# Side-chain changes in a minibinder for a phage tail assembly chaperone

The target was a phage tail assembly chaperone protein, or possibly one domain of it, from an uncultured Caudovirales phage.

Target sequence: MTLTYTWAVTSLKKTTDVALDIDNVVVQTTWTCTGTDEDGDSGTFNGATPFPLSSVDPATFIPYEDLTEADVLGWIQAVVVGGYKDHVDAQINKQIALQKDPVVEVPEGDFPWEEPTPTPPAS

Starting binder sequence: GETVKVTLDGKTYTGTLIYANDKKNSIAVFEVEIPKVEIKEVVATDKDGKKYPAAASDLQDPSDTTLYDLTVAVQAPSKDLTITIIPEDENN

Here is the predicted structure of the unmutated complex.
Amino acid sequence: MTLTYTWAVTSLKKTTDVALDIDNVVVQTTWTCTGTDEDGDSGTFNGATPFPLSSVDPATFIPYEDLTEADVLGWIQAVVVGGYKDHVDAQINKQIALQKDPVVEVPEGDFPWEEPTPTPPAS
Amino acid sequence: GETVKVTLDGKTYTGTLIYANDKKNSIAVFEVEIPKVEIKEVVATDKDGKKYPAAASDLQDPSDTTLYDLTVAVQAPSKDLTITIIPEDENN
């Protein structure tokens, strides 16, 4: 079963790296990964990923005012790999499976041993 | 799987390691079921008391609706950690 994925950044946290004198370093993200199957059923994982100040590379650093969602998603997707991505997929597929085969509550009065009137049988 | 100790309001919950990467800028990812809570902060601490950057997902509803599924990502060189969840103050 093939899923189509849509990713989004939902929040950022930033701080100043005093040791490197770099302002506005993103250190935490929240994001969503939504998987949609060919039937149009979908599941969404609401994730969070930290980025330590030690991961800042001055040669490739993007100033905050120049960041795009695609840049931040690139960072997230580089970390959300292997078993982490498998966990995300498992959550998405669980949600999709519930849509395909929902657990349906049986209303009181619809139990198969009940008569059309509300009086329960005595044993 | 491997387990992790997670504390919330003085109570201990058992989390499960779902992923670890032992490279530079290592990440360890845990899953744990906890009561519904508004989370202020997540702190990861190693056996020596050193703290590491950590982030927690939004709470996901499990099928039973009494405990909620939380994913915690920690940037640490070791997966031998204790995770502390700090809830928001209830000042209404």
């Amino acid at each position: 079963m093939t899923l189509t994925y849509t990713w989004a950044v939902t929040s950022l946290k930033k701080t100043t790296d005093v040791a490197l004198d770099i302002d506005n370093v993103v250190v935490q993200t929240t994001w969503t990964c939504t998987g949609t199957d060919e039937d149009g059923d979908s599941g969404t994982f609401n994730g969070a990923t930290p980025f330590p100040l030690s991961s800042v590379d001055p040669a490739t650093f993007i100033p905050y005012e120049d960041l795009t969602e695609a840049d931040v998603l690139g960072w997230i997707q580089a970390v959300v790999v292997g078993g982490y991505k498998d966990h995300v997929d498992a959550q998405i597929n669980k949600q999709i499976a519930l849509q395909k085969d929902p657990v349906v509550e049986v209303p009181e009065g619809d139990f198969p041993w009940e008569e059309p009137t509300p009086t329960p049988p005595a044993s | 799987g491997e387990t992790v100790k997670v504390t919330l309001d003085g109570k201990t919950y058992t989390g499960t390691l779902i992923y670890a990467n032992d490279k530079k800028n290592s990440i360890a990812v845990f899953e744990v079921e906890i009561p519904k809570v508004e989370i202020k902060e997540v702190v990861a601490t190693d056996k020596d008391g050193k703290k590491y950057p950590a982030a927690a997902s939004d709470l996901q509803d499990p099928s039973d609706t009494t405990l909620y599924d939380l994913t915690v990502a920690v940037q640490a060189p070791s997966k031998d950690l204790t995770i502390t969840i700090i809830p928001e103050d209830e000042n209404n």

All structures and binding outcomes here were computed, not measured.

## 1. T71Q

With T71Q, the binder was expected to bind less tightly than the starting design, which remained the current lead. Binder T71, on strand 6, had rested against target F45 and hydrogen-bonded to target H87. The variant could not be placed reliably, so any cause is uncertain, but glutamine may have been too long for this site.

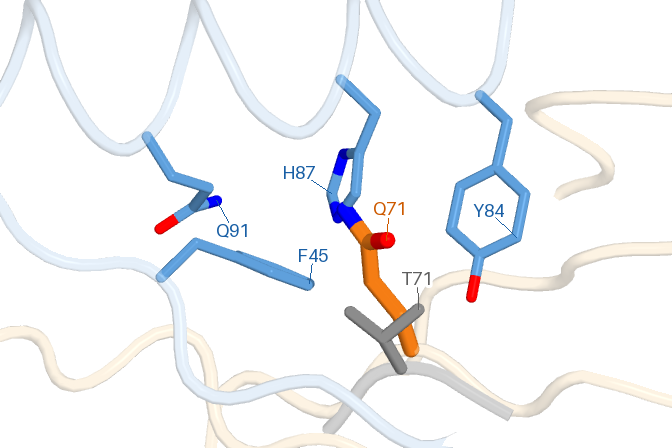
T71Q overlaid on the earlier pose near target F45, Y84, H87 and Q91, with the old side chain gray, the new one orange and target residues blue. Only one of the repeated predictions is pictured each time, with dashes for its possible hydrogen bonds; only those that persist from model to model count as bonds in the text.

## 2. Q60Y

The Q60Y variant was predicted to bind more strongly, and it became the current lead. The binder's loop glutamine had only grazed the target. Tyrosine lay against target F45 and Q91 and hydrogen-bonded to the N46 backbone. Better anchoring of the loop plausibly outweighed the loss of binder D69's hydrogen bond to target Q91.

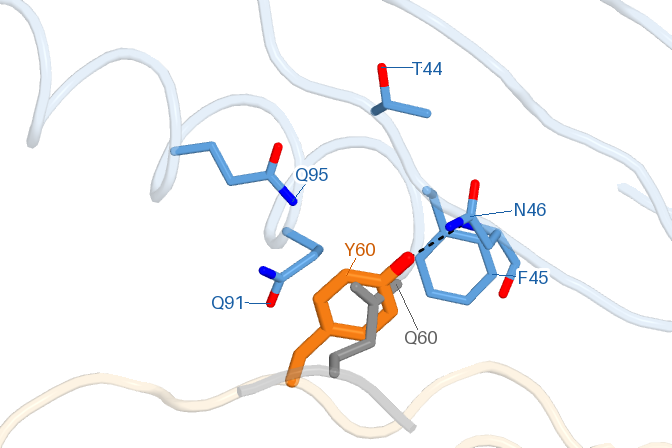
Q60Y beside target T44, F45, N46, Q91 and Q95.

## 3. S57G+Y60Q+Q75L

The S57G+Y60Q+Q75L variant probably bound more strongly still, by prediction, and took over as the current lead. In the binder's loops, G57 gave up serine's contact with target F45, while the restored Q60 hydrogen-bonded to both the backbone and side chain of target N46. Binder Q75 had rested on target P52 alone, whereas leucine covered P50, F51 and P52, a good nonpolar match. No single change could be credited.

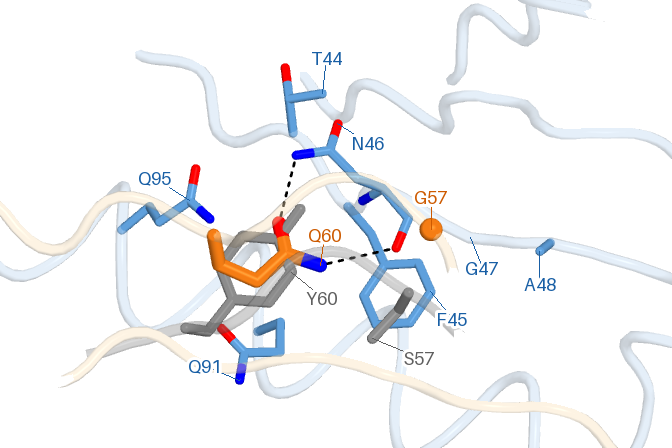
Y60Q and S57G with target T44 to A48, Q91 and Q95.

## 4. D58Y

D58Y left the binder's modelled grip about as it was, and was not kept. The loop aspartate had leaned on target N46, and tyrosine held that residue through a backbone hydrogen bond instead. Binder L59 gained contacts with target F45, N46 and Q91, while binder Q60 lost its bond to the N46 side chain. Gains and losses apparently balanced.

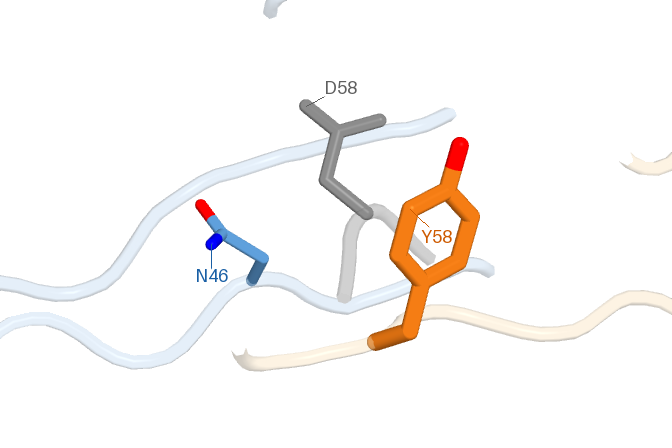
D58Y next to target N46.

## 5. L75Y

With L75Y, the binder was expected to bind less tightly, so leucine stayed. Tyrosine in this binder loop still met target P50 and P52 but no longer reached F51. A flat, rigid ring may have fitted the patch less well than leucine's branched tip.

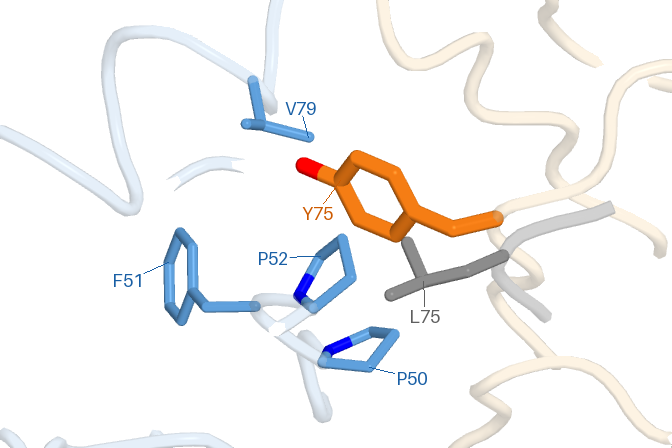
L75Y with target P50, F51, P52 and V79.

## 6. T71F

The T71F variant was predicted to bind far less strongly than the current lead and was dropped. Binder T71 had sat against target F45, but phenylalanine found no stable contact. Together with T71Q, this suggested that the strand position had little room for a larger side chain, polar or not.

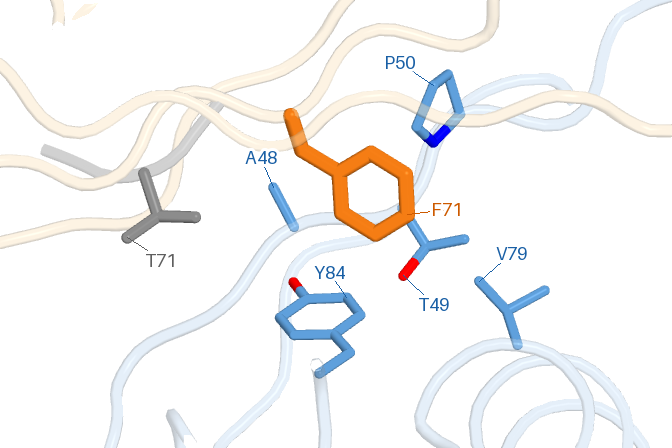
T71F, with the old binder overlaid on the new pose, near target A48, T49, P50, V79 and Y84.

## 7. L75F

The L75F variant probably bound less strongly, according to the model, and was set aside. Like tyrosine, the binder's phenylalanine kept target P50 and P52 but missed F51. Since this ring lacked a hydroxyl, shape seemed a likelier problem than polarity.

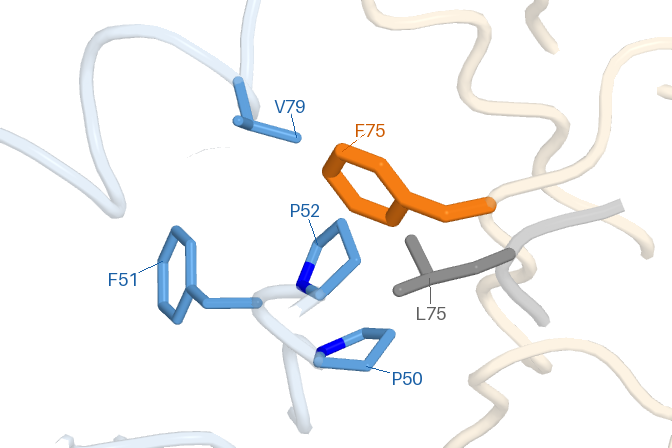
L75F with target P50, F51, P52 and V79.

## 8. A56S

A56S loosened the binder's predicted grip and was not adopted. Alanine on strand 5 had only brushed target T30 and A48, and serine brushed just A48. The pose shifted, however, separating binder T71 from target F45 and binder L75 from target P50. The slight contacts at position 56 did not explain the movement.

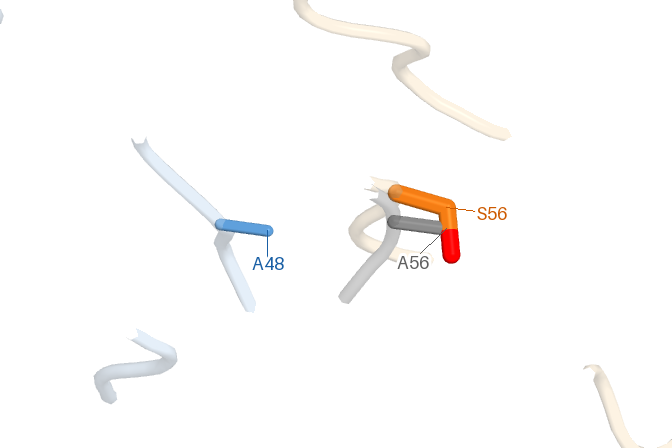
A56S beside target A48.

## 9. I27V+D69E+A73P

With I27V+D69E+A73P, the binder was expected to bind far less tightly, and the current lead stood. Each new strand residue made more contact: V27 settled against target V79, E69 reached target F45 and hydrogen-bonded to H87, and P73 added target P52 to P50. Yet the pose moved, and binder A55 and T71 left target P50 and F45, respectively. Local gains apparently did not compensate, though blame could not be assigned to one change.

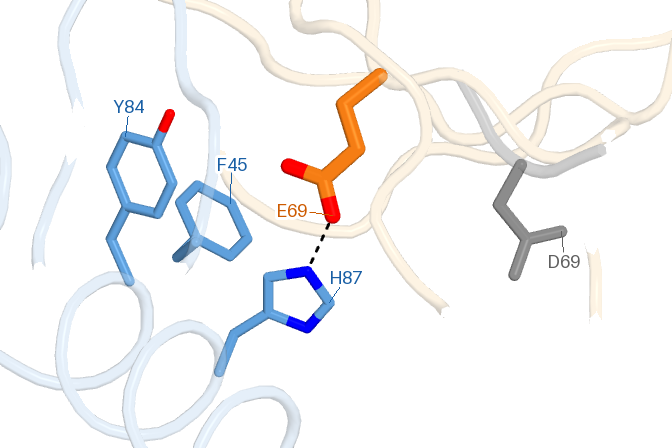
D69E, with the old binder overlaid on the new pose, near target F45, Y84 and H87.

## 10. L75D

Predicted binding for the L75D variant fell far below that of the current lead, which was retained. Where binder L75 had covered target P50, F51 and P52, aspartate only skimmed P52 and S54. A short, charged side chain favors water and was presumably a poor partner for these nonpolar rings.

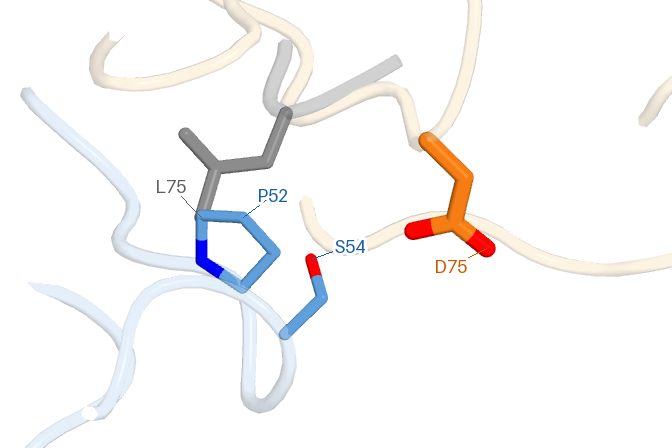
L75D, with the old binder overlaid on the new pose, near target P52 and S54.

## 11. G57M

The G57M variant probably bound far less strongly, as modelled, so glycine stayed. Glycine had lain lightly over target N46, G47 and A48, and methionine pressed on these and T30. However, binder D58 lost its contact with target N46, and binder T71 with target F45. The added bulk may have displaced the loop and its neighbors.

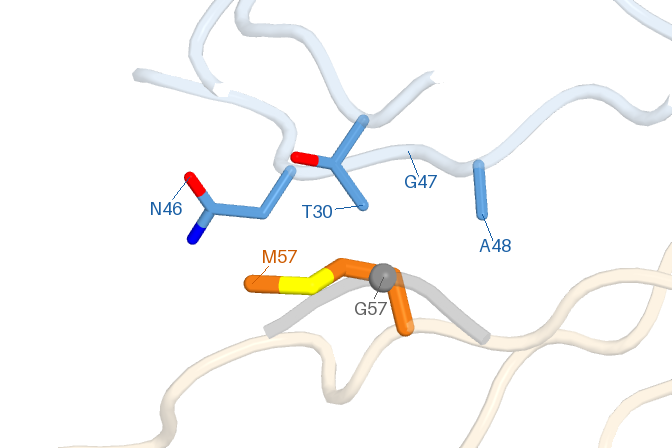
G57M with target T30, N46, G47 and A48.

## 12. Q60K

Q60K weakened the binder's computed hold and was discarded. Lysine hydrogen-bonded to the backbone of target T44 but gave up all of glutamine's contacts with N46. Glutamine in the current lead and tyrosine before it had both bonded to the N46 backbone, so losing that link may have mattered.

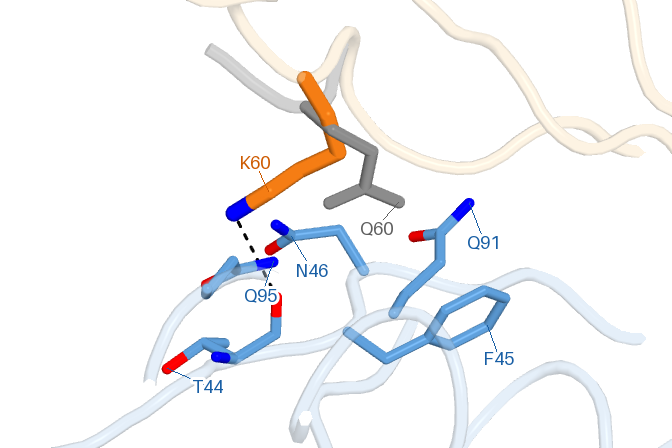
Q60K beside target T44, F45, N46, Q91 and Q95.

## 13. D58Q

With D58Q, the binder was expected to bind far less tightly, and aspartate was kept. Glutamine made only glancing contact with target N46, which both aspartate and tyrosine had engaged from this loop position. That small difference hardly accounted for so large a drop.

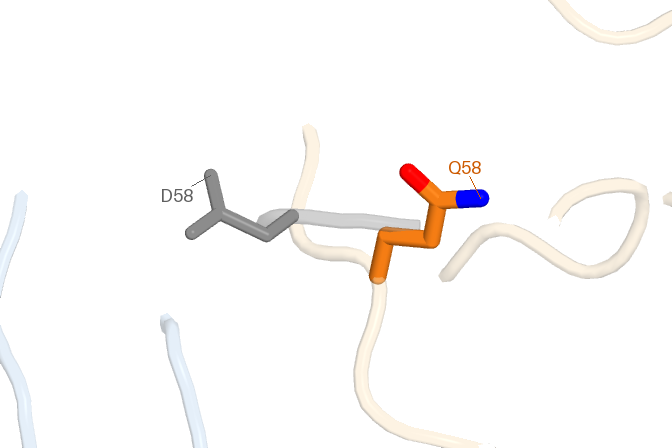
D58Q, with the old binder overlaid on the new pose and no target residue close enough to draw.

## 14. V29M

The V29M variant was predicted to bind far less strongly and was not carried forward. Both side chains, on binder strand 3, rested against target Y84, so the contacts offered no explanation. Valine's compact, branched shape favors strands and may have supported this surface better than flexible methionine.

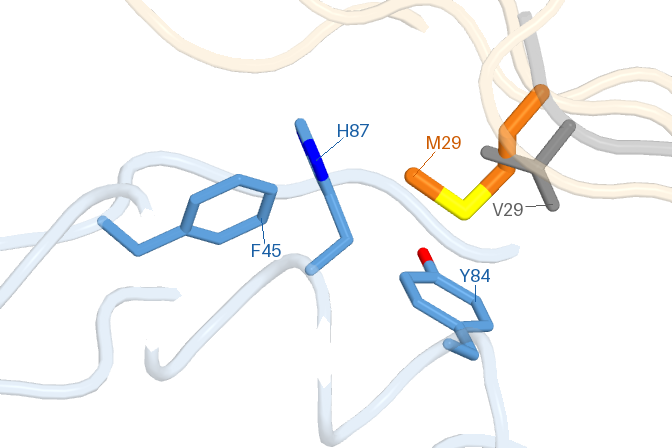
V29M with target F45, Y84 and H87.

## 15. A73P

The A73P variant probably bound far less strongly, on the prediction, and alanine stayed. The contact from this strand 6 position slid from target P50 to P52, and the shifted pose cost the binder its contacts with target Q28, N46 and F45. Proline lacks a backbone NH and may have distorted the strand. It could therefore have been enough to account for design 9's decline.

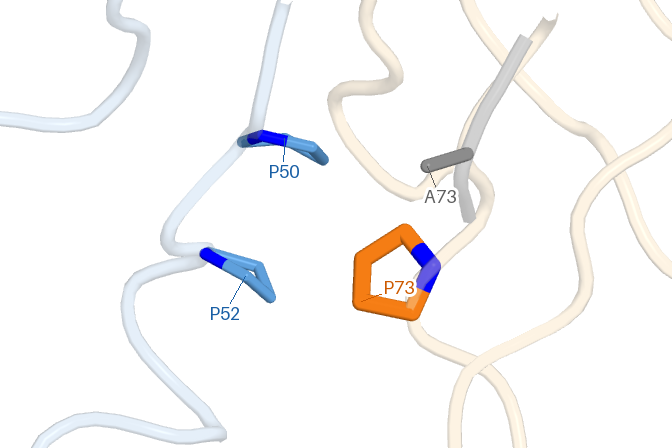
A73P, with the old binder overlaid on the new pose, near target P50 and P52.

## 16. I27L

I27L tightened the binder's predicted grip, and this design became the current lead. Isoleucine on strand 3 had scarcely reached target V79, whereas leucine nestled against Y84. Binder K40 also gained a backbone hydrogen bond to target K13. Moving the branch one carbon outward plausibly let an equally large side chain meet the aromatic ring.

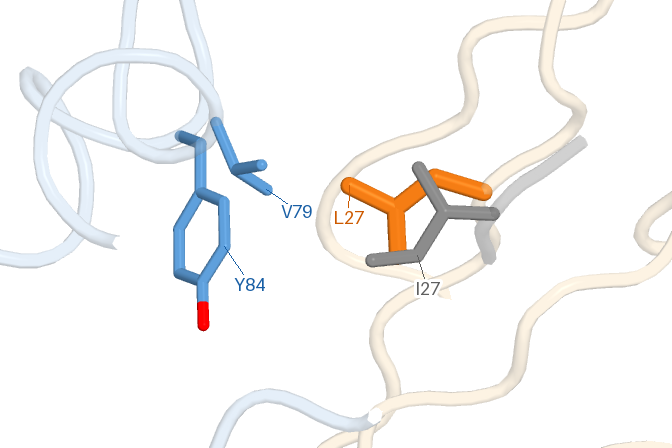
I27L with target V79 and Y84.

## 17. A56Y+G57Q+L75I

With A56Y+G57Q+L75I, the binder was expected to bind far less tightly, and none of the changes was kept. Binder Y56 remained marginal to the interface. Q57 pressed on target T30 and N46 and hydrogen-bonded to the W31 backbone, while I75 missed target F51. Binder D58 and L59 both let go of target N46. This echoed the earlier changes at 57 and 75, although the effects could not be separated.

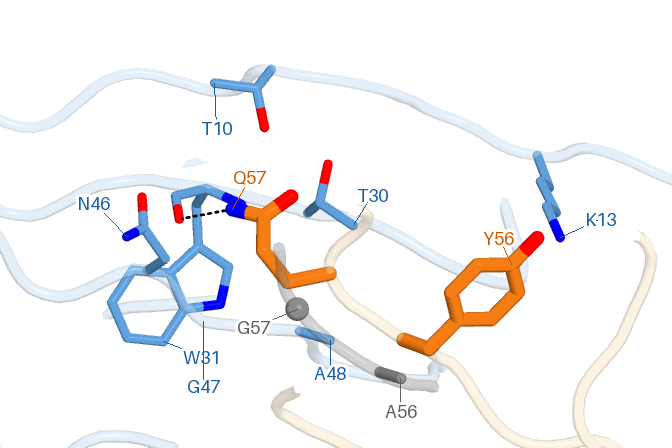
G57Q and A56Y near target K13, T30, W31, N46, G47 and A48.

## 18. I18Q

The I18Q variant was predicted to bind about as strongly as the current lead, which stayed in place. Both side chains, on binder strand 2, lay against target H87, suggesting that this contact did not require a nonpolar partner.

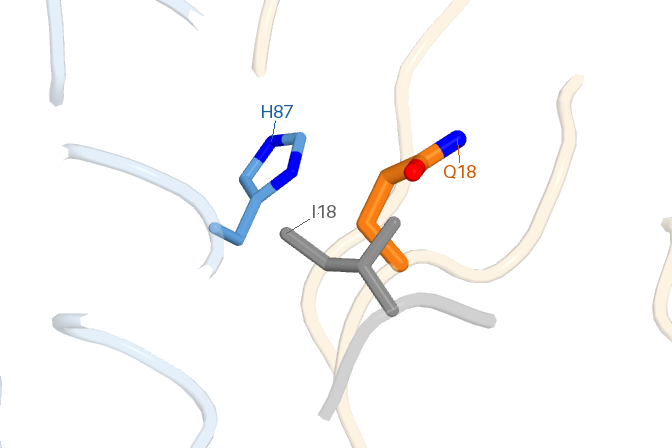
I18Q beside target H87.

## What the target wanted from a binder

Design 16 was the best overall, differing from the start by I27L+S57G+Q75L. It had a confidently modelled interface and was predicted to bind far better than the starting design.

Final binder sequence: GETVKVTLDGKTYTGTLIYANDKKNSLAVFEVEIPKVEIKEVVATDKDGKKYPAAAGDLQDPSDTTLYDLTVAVLAPSKDLTITIIPEDENN

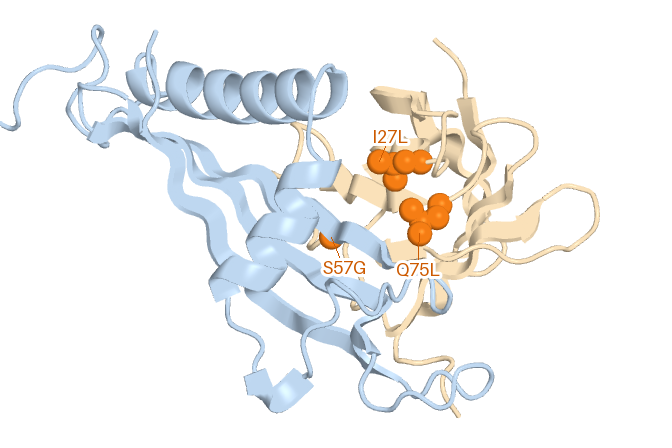
The final complex, with the target pale blue, the binder pale orange and the side chains that differ from the start as orange spheres.

On the target's helical surface, binder Y19, L27 and V29 gathered around Y84. The predictions favored leucine over isoleucine at 27 and valine over methionine at 29, while position 18 accepted isoleucine or glutamine against target H87.

Along the target's strands, the predictions favored a binder loop held close to N46, with no bulky side chain at 57, aspartate or tyrosine at 58, and a neutral hydrogen-bonding residue at 60. They also favored compact threonine at 71 against target F45, and leucine at 75 across target P50, F51 and P52.

The predictions argued against larger residues at 71, aromatic rings or aspartate at 75, proline at 73, serine at 56, glutamine at 58 and lysine at 60. Extra contacts at one position tended not to help when they came with a loss of the binder's hold on target F45 and N46.